# Recognition of a CopG family regulator by a minibinder

The target was a CopG family transcriptional regulator from Thermodesulfobacteriota.

Target sequence: MASFYGVIHKTEDSDYGLSFPDLPGCITAGSSLEELEVMAKEALTLHLEGMAEDCETIPEPSNYKTIARKHEHDFDFFGITLITIATVQKRTRVNISLAEQDLILIDTAATKLGIDRSAFLVMAGKKIALEKSITHY

The 93-residue starting binder: DKSLKKVIKLIKKNPSSKRFSVVFKFGGRLYRIKKYNIRYKDDGTPKFKYMHIESGGEEYFISADPDEFLNADDSDPDKAAELIEEAIEKAIQ

The predicted pose of the binder on its target:
């Protein structure tokens, strides 16, 4: 699950507009607050999918007070709403070249764990990437 | 269209964004504007080259003159909305 605050802007003659302060460029609008929520979920999904596709780290969401402090004095400020979606991960196909003996080692380990080659490679890469330092190759 | 005018107004408030993820309705359909290929002028100012529009799982490619779109004094949301509406109609054909 991913949750971010959206800031709503409206004047008497306009639709509701929504932007995500923590996700610059994530923008939508709707003719009602109900429609706006649906559209905001679509925009958030699109943004996070794009970040995942580009291997970008999803930023930590700001809390309500931080968002409110920055935006509550905007002349067209309407409100703040929390938008929540299921975390979306886009699969990407890549081609890699490996020494045959390395591939055998990887496939043997993946089989022992009951997972496929791709799942093993992702697991191993994440484990190394989450270490505080990588001091050896 | 009021929804499109509103999102264009919000886009212009964020001119330095490196990623746009914009969703709006037009003619009862949901459209997604994606911008991935940002070019920069010599002074570091962002310059849009192309916009991709997605609807119903299909992608439409809209070529806009970056200087006309980014530098035109007609930043009026109404006029910008008309240009995008026309581009959508052409892309759907």
């Amino acid at each position: 699950m991913a949750s971010f605050y959206g800031v709503i802007h409206k004047t008497e003659d306009s639709d509701y507009g929504l932007s995500f302060p923590d996700l610059p460029g994530c923008i939508t609008a709707g003719s009602s607050l109900e429609e706006l929520e649906v559209m905001a979920k679509e925009a958030l999904t699109l943004h996070l999918e794009g970040m995942a596709e580009d291997c970008e780290t999803i930023p930590e969401p700001s809390n309500y007070k931080t968002i409110a402090r920055k935006h509550e004095h905007d002349f067209d400020f309407f409100g703040i709403t929390l938008i929540t979606i299921a975390t979306v991960q886009k699969r990407t196909r890549v081609n890699i070249s490996l020494a045959e003996q390395d591939l055998i080692l990887i496939d043997t380990a993946a089989t022992k764990l009951g997972i496929d080659r791709s799942a093993f490679l992702v697991m191993a890469g994440k484990k190394i990437a989450l270490e505080k330092s990588i001091t050896h190759y | 269209d009021k929804s499109l005018k509103k999102v264009i107004k919000l886009i212009k408030k964020n001119p330095s964004s490196k990623r746009f993820s914009v969703v709006f309705k037009f003619g009862g359909r949901l459209y997604r504007i994606k911008k991935y290929n940002i070019r920069y002028k010599d002074d570091g100012t962002p310059k849009f080259k192309y916009m991709h529009i997605e609807s119903g799982g299909e992608e439409y490619f809209i070529s806009a003159d970056p200087d006309e779109f980014l530098n035109a004094d007609d930043s009026d949301p109404d006029k910008a909305a008309e240009l995008i509406e026309e581009a959508i109609e052409k892309a759907i054909q």

The site combined a strand edge around target I27, nonpolar helical residues including M39, A43 and L46, and an acidic rim. The binder's first strand paired with that edge, while its first helix lay against target G17 and A29. All structures and binding effects described here were computed, not measured.

## S3→V and Y36→K

With these edits, predicted affinity stayed about level with that of the parent, the best design so far. In the first helix, V3 kept the backbone hydrogen bond to target D15 and added packing against A29. In the second strand, K36 formed a salt bridge with target D54, where tyrosine had lacked a steady partner. Binder V7 lost target I27 and T28, perhaps offsetting the gains. Neither edit was kept.

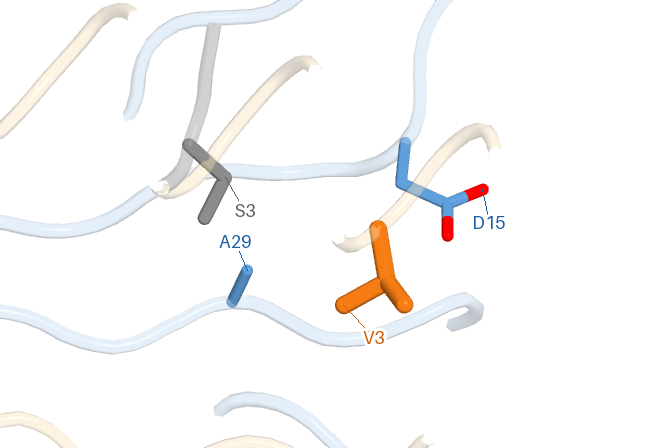
S3→V beside target D15 and A29, with the old side chain gray, the new one orange and target residues blue. Each close-up shows one of several predicted models, with close polar atoms joined by dashes; some don't hold up in repeat predictions, and the text doesn't count them.

## R32→Q and Y36→G

This candidate's modelled grip neither tightened nor loosened, and the parent stayed. Neutral glutamine gave up the second-strand arginine's salt bridge to target E42 and its packing against L46, while G36 only grazed target D54. The binder shifted, gaining contacts with target I27, P24 and E56 that may have compensated.

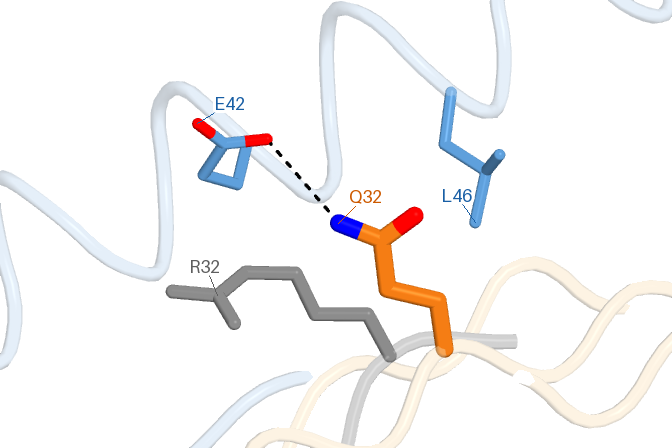
R32→Q beside target E42 and L46.

## K34→L and K49→L

This candidate was predicted to bind better and became the parent. On the second strand, K34 had scarcely reached target L46, whereas L34 packed against it, pairing two nonpolar side chains. Binder S17 also gained contact with target P24. Position 49, on the third strand, had no steady partner before or after. L34 offered the clearer explanation, although neither edit was tested alone.

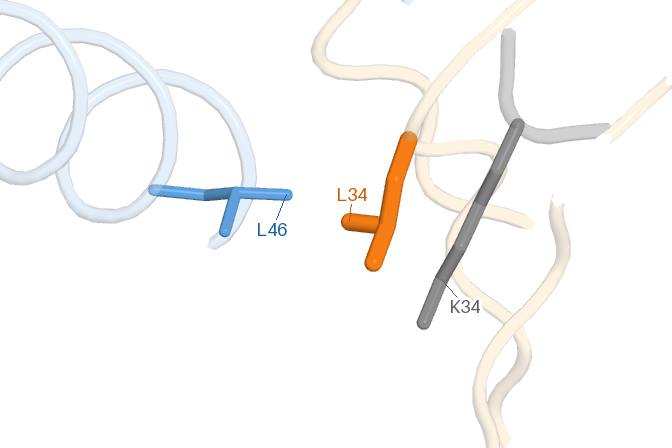
K34→L beside target L46.

## I11→V and V23→A

Carrying these edits, the modelled complex appeared far less stable, and both were discarded. On the first strand, A23 kept the backbone bonds to target I27 and T28 and the contact with A43, but no longer reached M39 or E42. Alanine probably left this helical surface underfilled. Binder position 11, in the first helix, only brushed target I27 in either form.

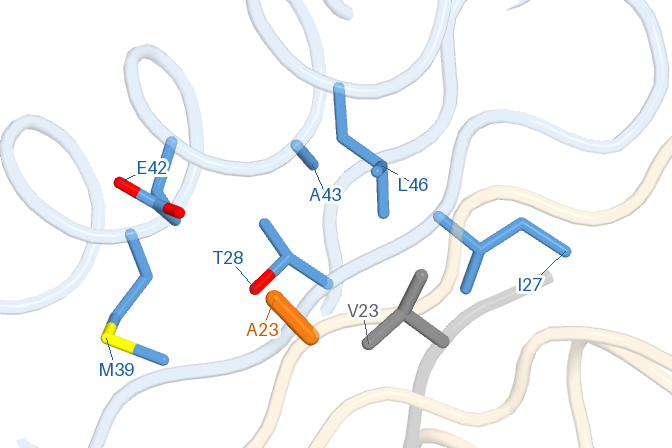
V23→A among target I27, T28, M39, E42, A43 and L46.

## L10→I and I11→S

Predicted affinity fell sharply with these helix edits, so the parent stood. Like leucine, I10 lay against target G17 and I27, and position 11 remained marginal. However, binder S17, F20 and V22 lost their respective contacts with target P24, G25 and I27. Both replacements favor helices less than the originals and may have unsettled the neighboring structure.

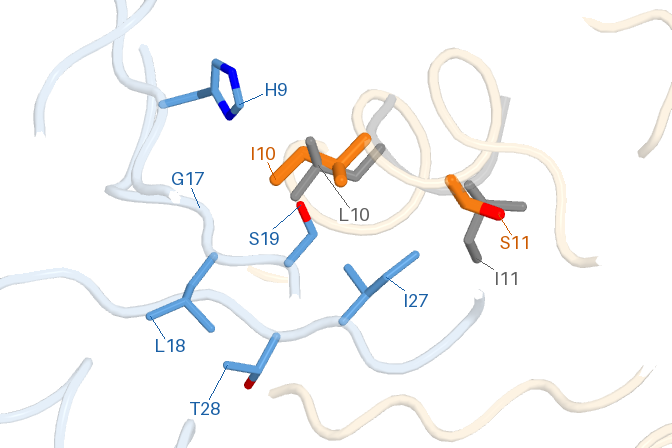
L10→I and I11→S near target H9, G17, L18 and I27.

## V22→Y and R29→T

The computed grip loosened greatly, and the candidate was dropped. V22 had rested against target I27, while second-strand R29 had only skimmed target residues 111–114. The edited binder could not be placed with confidence, so crowding of the paired strands by the larger tyrosine remained a conjecture.

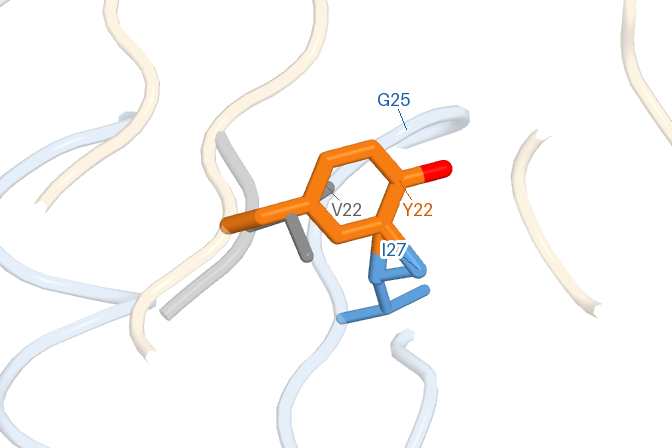
V22→Y with target G25 and I27.

## K2→Y and R32→M

This candidate was predicted to bind far worse and was rejected. Near the start of the helix, Y2 still touched target D15 but lost lysine's hydrogen bond to the D13 backbone. M32 lost the salt bridge to target E42 and most contact with L46. Removing two positive charges plausibly suited this acidic site poorly, though the earlier Q32 candidate had tolerated losing one.

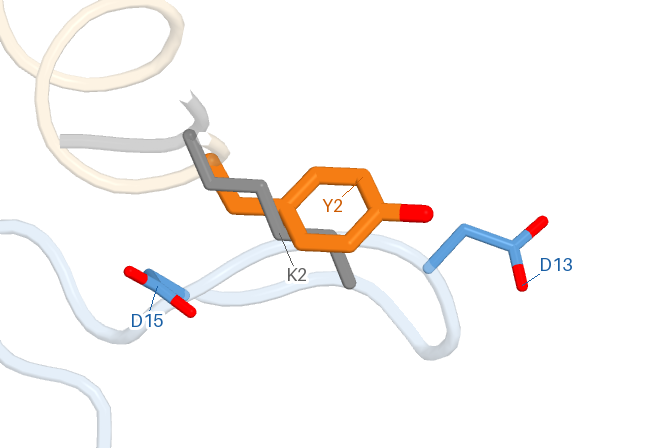
K2→Y beside target D13 and D15.

## K6→R and V23→A

With this pair, the computed complex appeared less stable, and the parent remained. In the helix, R6 lost packing against target Y16 but gained a salt bridge to D76. A23 again fell short of target M39 and E42. This second setback with alanine suggested that valine's bulk mattered, without isolating it.

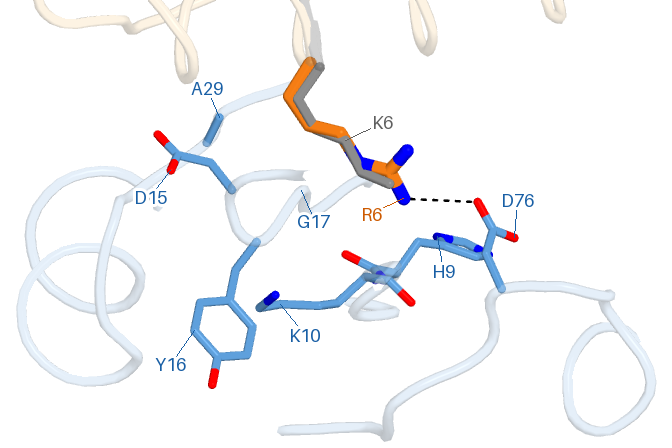
K6→R near target H9, D15, Y16, G17, A29 and D76.

## S17→M and F24→L

Predicted affinity diminished greatly, and neither edit survived. In the loop before the first strand, M17 touched target G25 instead of P24. Strand position 24 hardly met the target with either side chain, but binder K2, K6 and V7 each lost a contact. The longer loop residue or altered internal packing may have disturbed the fit.

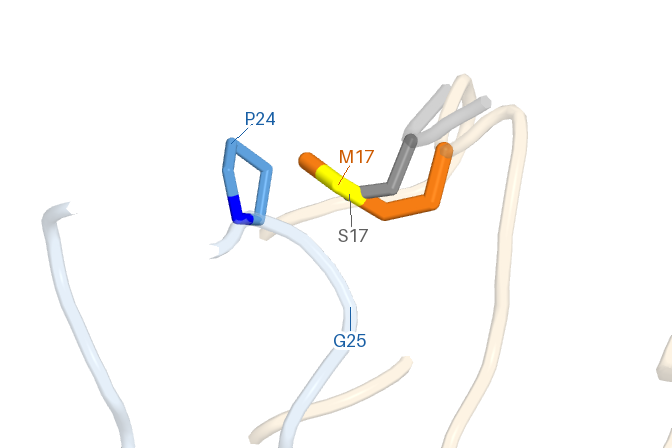
S17→M beside target P24 and G25.

## K9→R and S17→A

The modelled grip tightened, making this candidate the new parent. A17 preserved serine's packing against target P24, and a small nonpolar group plausibly suited the proline ring. Helix position 9 had no lasting target contact as lysine or arginine. No new contact explained the gain, and the credit belonged to the pair.

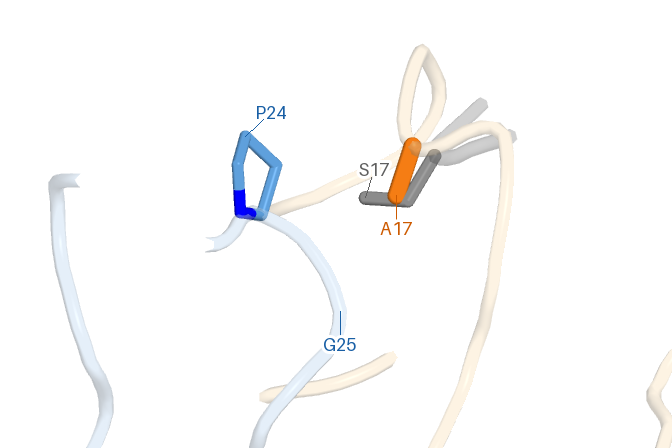
S17→A beside target P24 and G25.

## Y36→K and K47→R

This candidate was expected to bind far worse and was set aside. Neither position 36 nor third-strand position 47 engaged the target steadily, before or after. K36 lacked the bridge to target D54 that it had made earlier, but no contact change from the parent explained the loss.

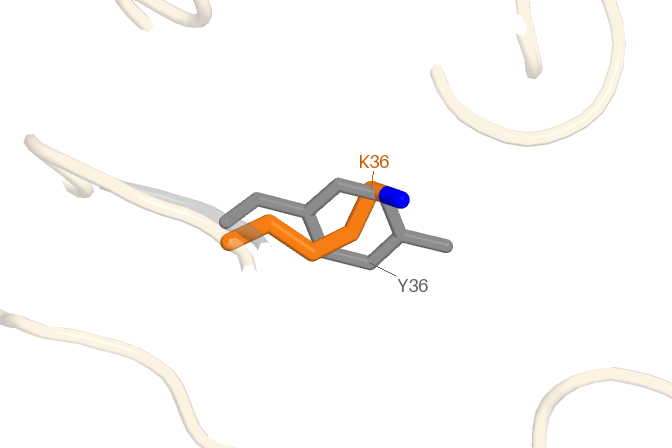
Y36→K, with no target residue close enough to draw.

## K6→M and A64→P

Carrying these edits, the modelled complex appeared about as stable as the parent's, and neither was adopted. M6 gave up a hydrogen bond to target S14 and exchanged packing on Y16 for H9, while still covering G17 and A29. Its long side chain may have stood in for lysine's hydrocarbon stem. Fourth-strand position 64 remained without a steady partner.

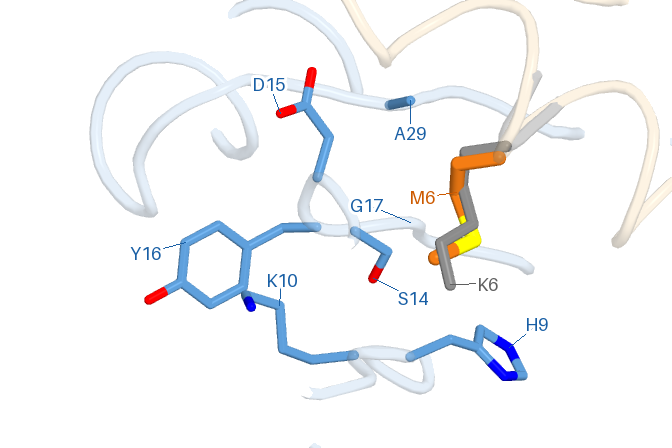
K6→M near target H9, S14, Y16, G17 and A29.

## K6→E and S21→G

Predicted affinity diminished, and the parent was retained. E6 lost target S14 and Y16 and placed a negative charge against acidic D15. First-strand G21 kept its backbone pairing but lost packing against target L46 and H47, and binder L34 also parted from L46. Repulsion and poorer packing may have outweighed a new bridge from binder R9 to target D76.

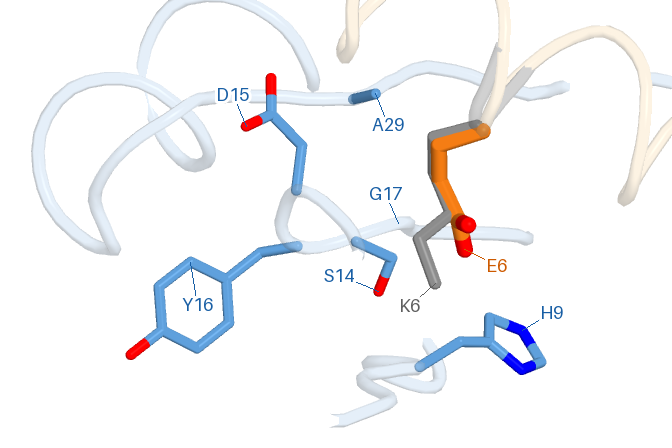
K6→E near target S14, D15, Y16, G17 and A29.

## K6→M and D65→S

The computed grip loosened greatly, and the pair was discarded. M6 again lost target S14 and Y16 and packed against H9, G17 and A29. Its earlier tolerance cast suspicion on D65→S, but that loop position had no steady target contact in either form. Any effect on the binder's fold remained an inference.

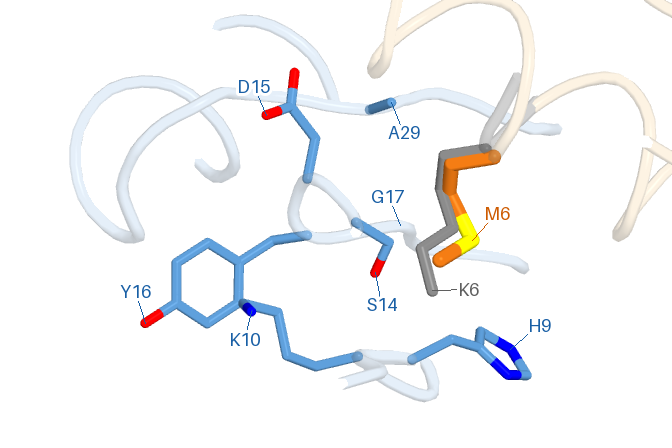
K6→M with target H9, S14, D15, G17 and A29.

## K47→R and S63→F

This candidate was predicted to bind worse and was dropped. Neither position 47 nor fourth-strand position 63 held a target contact before or after. Binder L10 gained packing against target H9, which did not explain the decline.

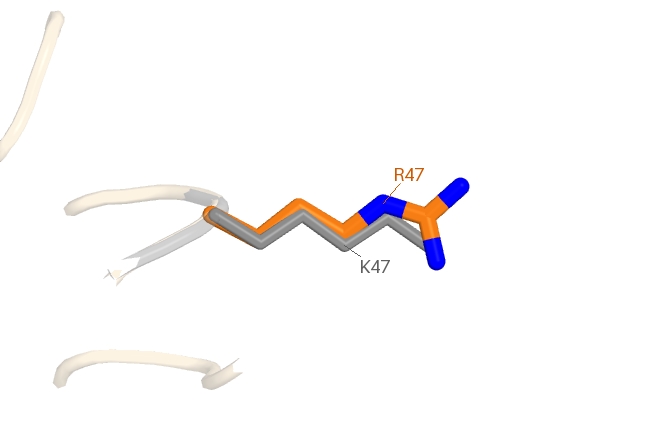
K47→R, with no target residue near enough to show.

## K47→R and F61→L

With these edits, the computed complex appeared about as stable as before, and the parent stayed. Position 47 and fourth-strand position 61 remained without steady target partners. Tolerance of R47 here suggested that it alone had not caused the earlier losses.

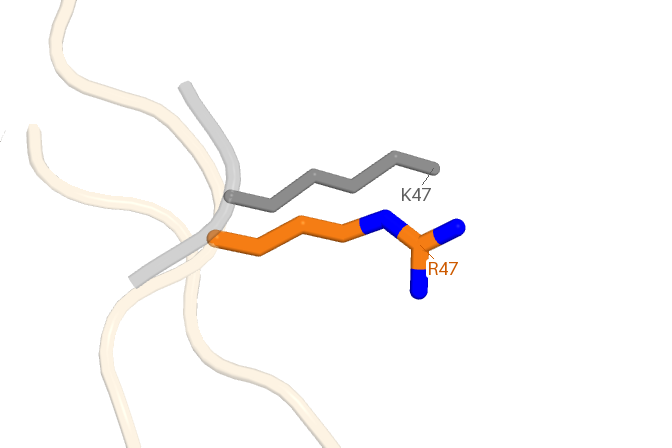
K47→R, with no target residue within drawing range.

## What the target asked of a binder

The best design carried K9→R, S17→A, K34→L and K49→L. It was predicted to bind far better than the starting binder, with a confidently modelled interface.

Final sequence: DKSLKKVIRLIKKNPSAKRFSVVFKFGGRLYRILKYNIRYKDDGTPKFLYMHIESGGEEYFISADPDEFLNADDSDPDKAAELIEEAIEKAIQ

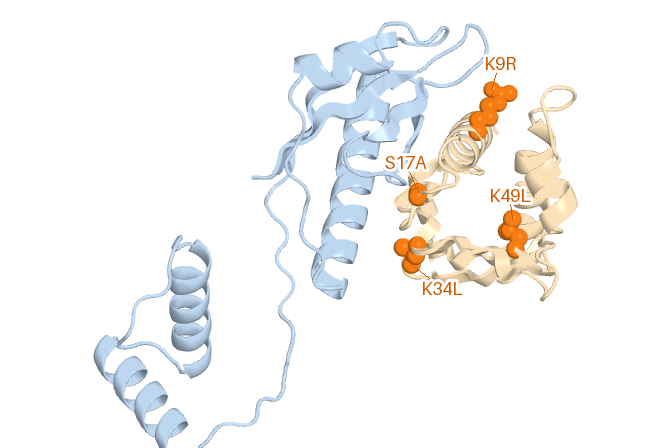
The final complex, with the target pale blue, the binder pale orange and side chains that differ from the start as orange spheres.

The predictions favored a binder strand paired through S21 and V23 with target G25, I27 and T28, with side chains large enough to reach the adjoining helix: serine for target L46 and H47, valine for M39, E42 and A43. Nonpolar binder residues surrounded this pairing, with V7, L10, F20 and V22 on target I27, L30 on M39, L34 on L46 and the small A17 on P24.

At the rim, the favored design set binder K2 beside target D15, and formed salt bridges from binder K13 to target D76, R19 to D54 and E56, K25 to E35 and R32 to E42. Binder position 6 covered target G17 and A29 with a long side chain.

The predictions disfavored candidates that trimmed binder position 21 or 23, enlarged 17 or 22, made 6 acidic, combined I10 with S11, or removed the charges at both 2 and 32. These cautions all came from paired edits, and some candidates lost predicted affinity even when neither edited residue steadily touched the target.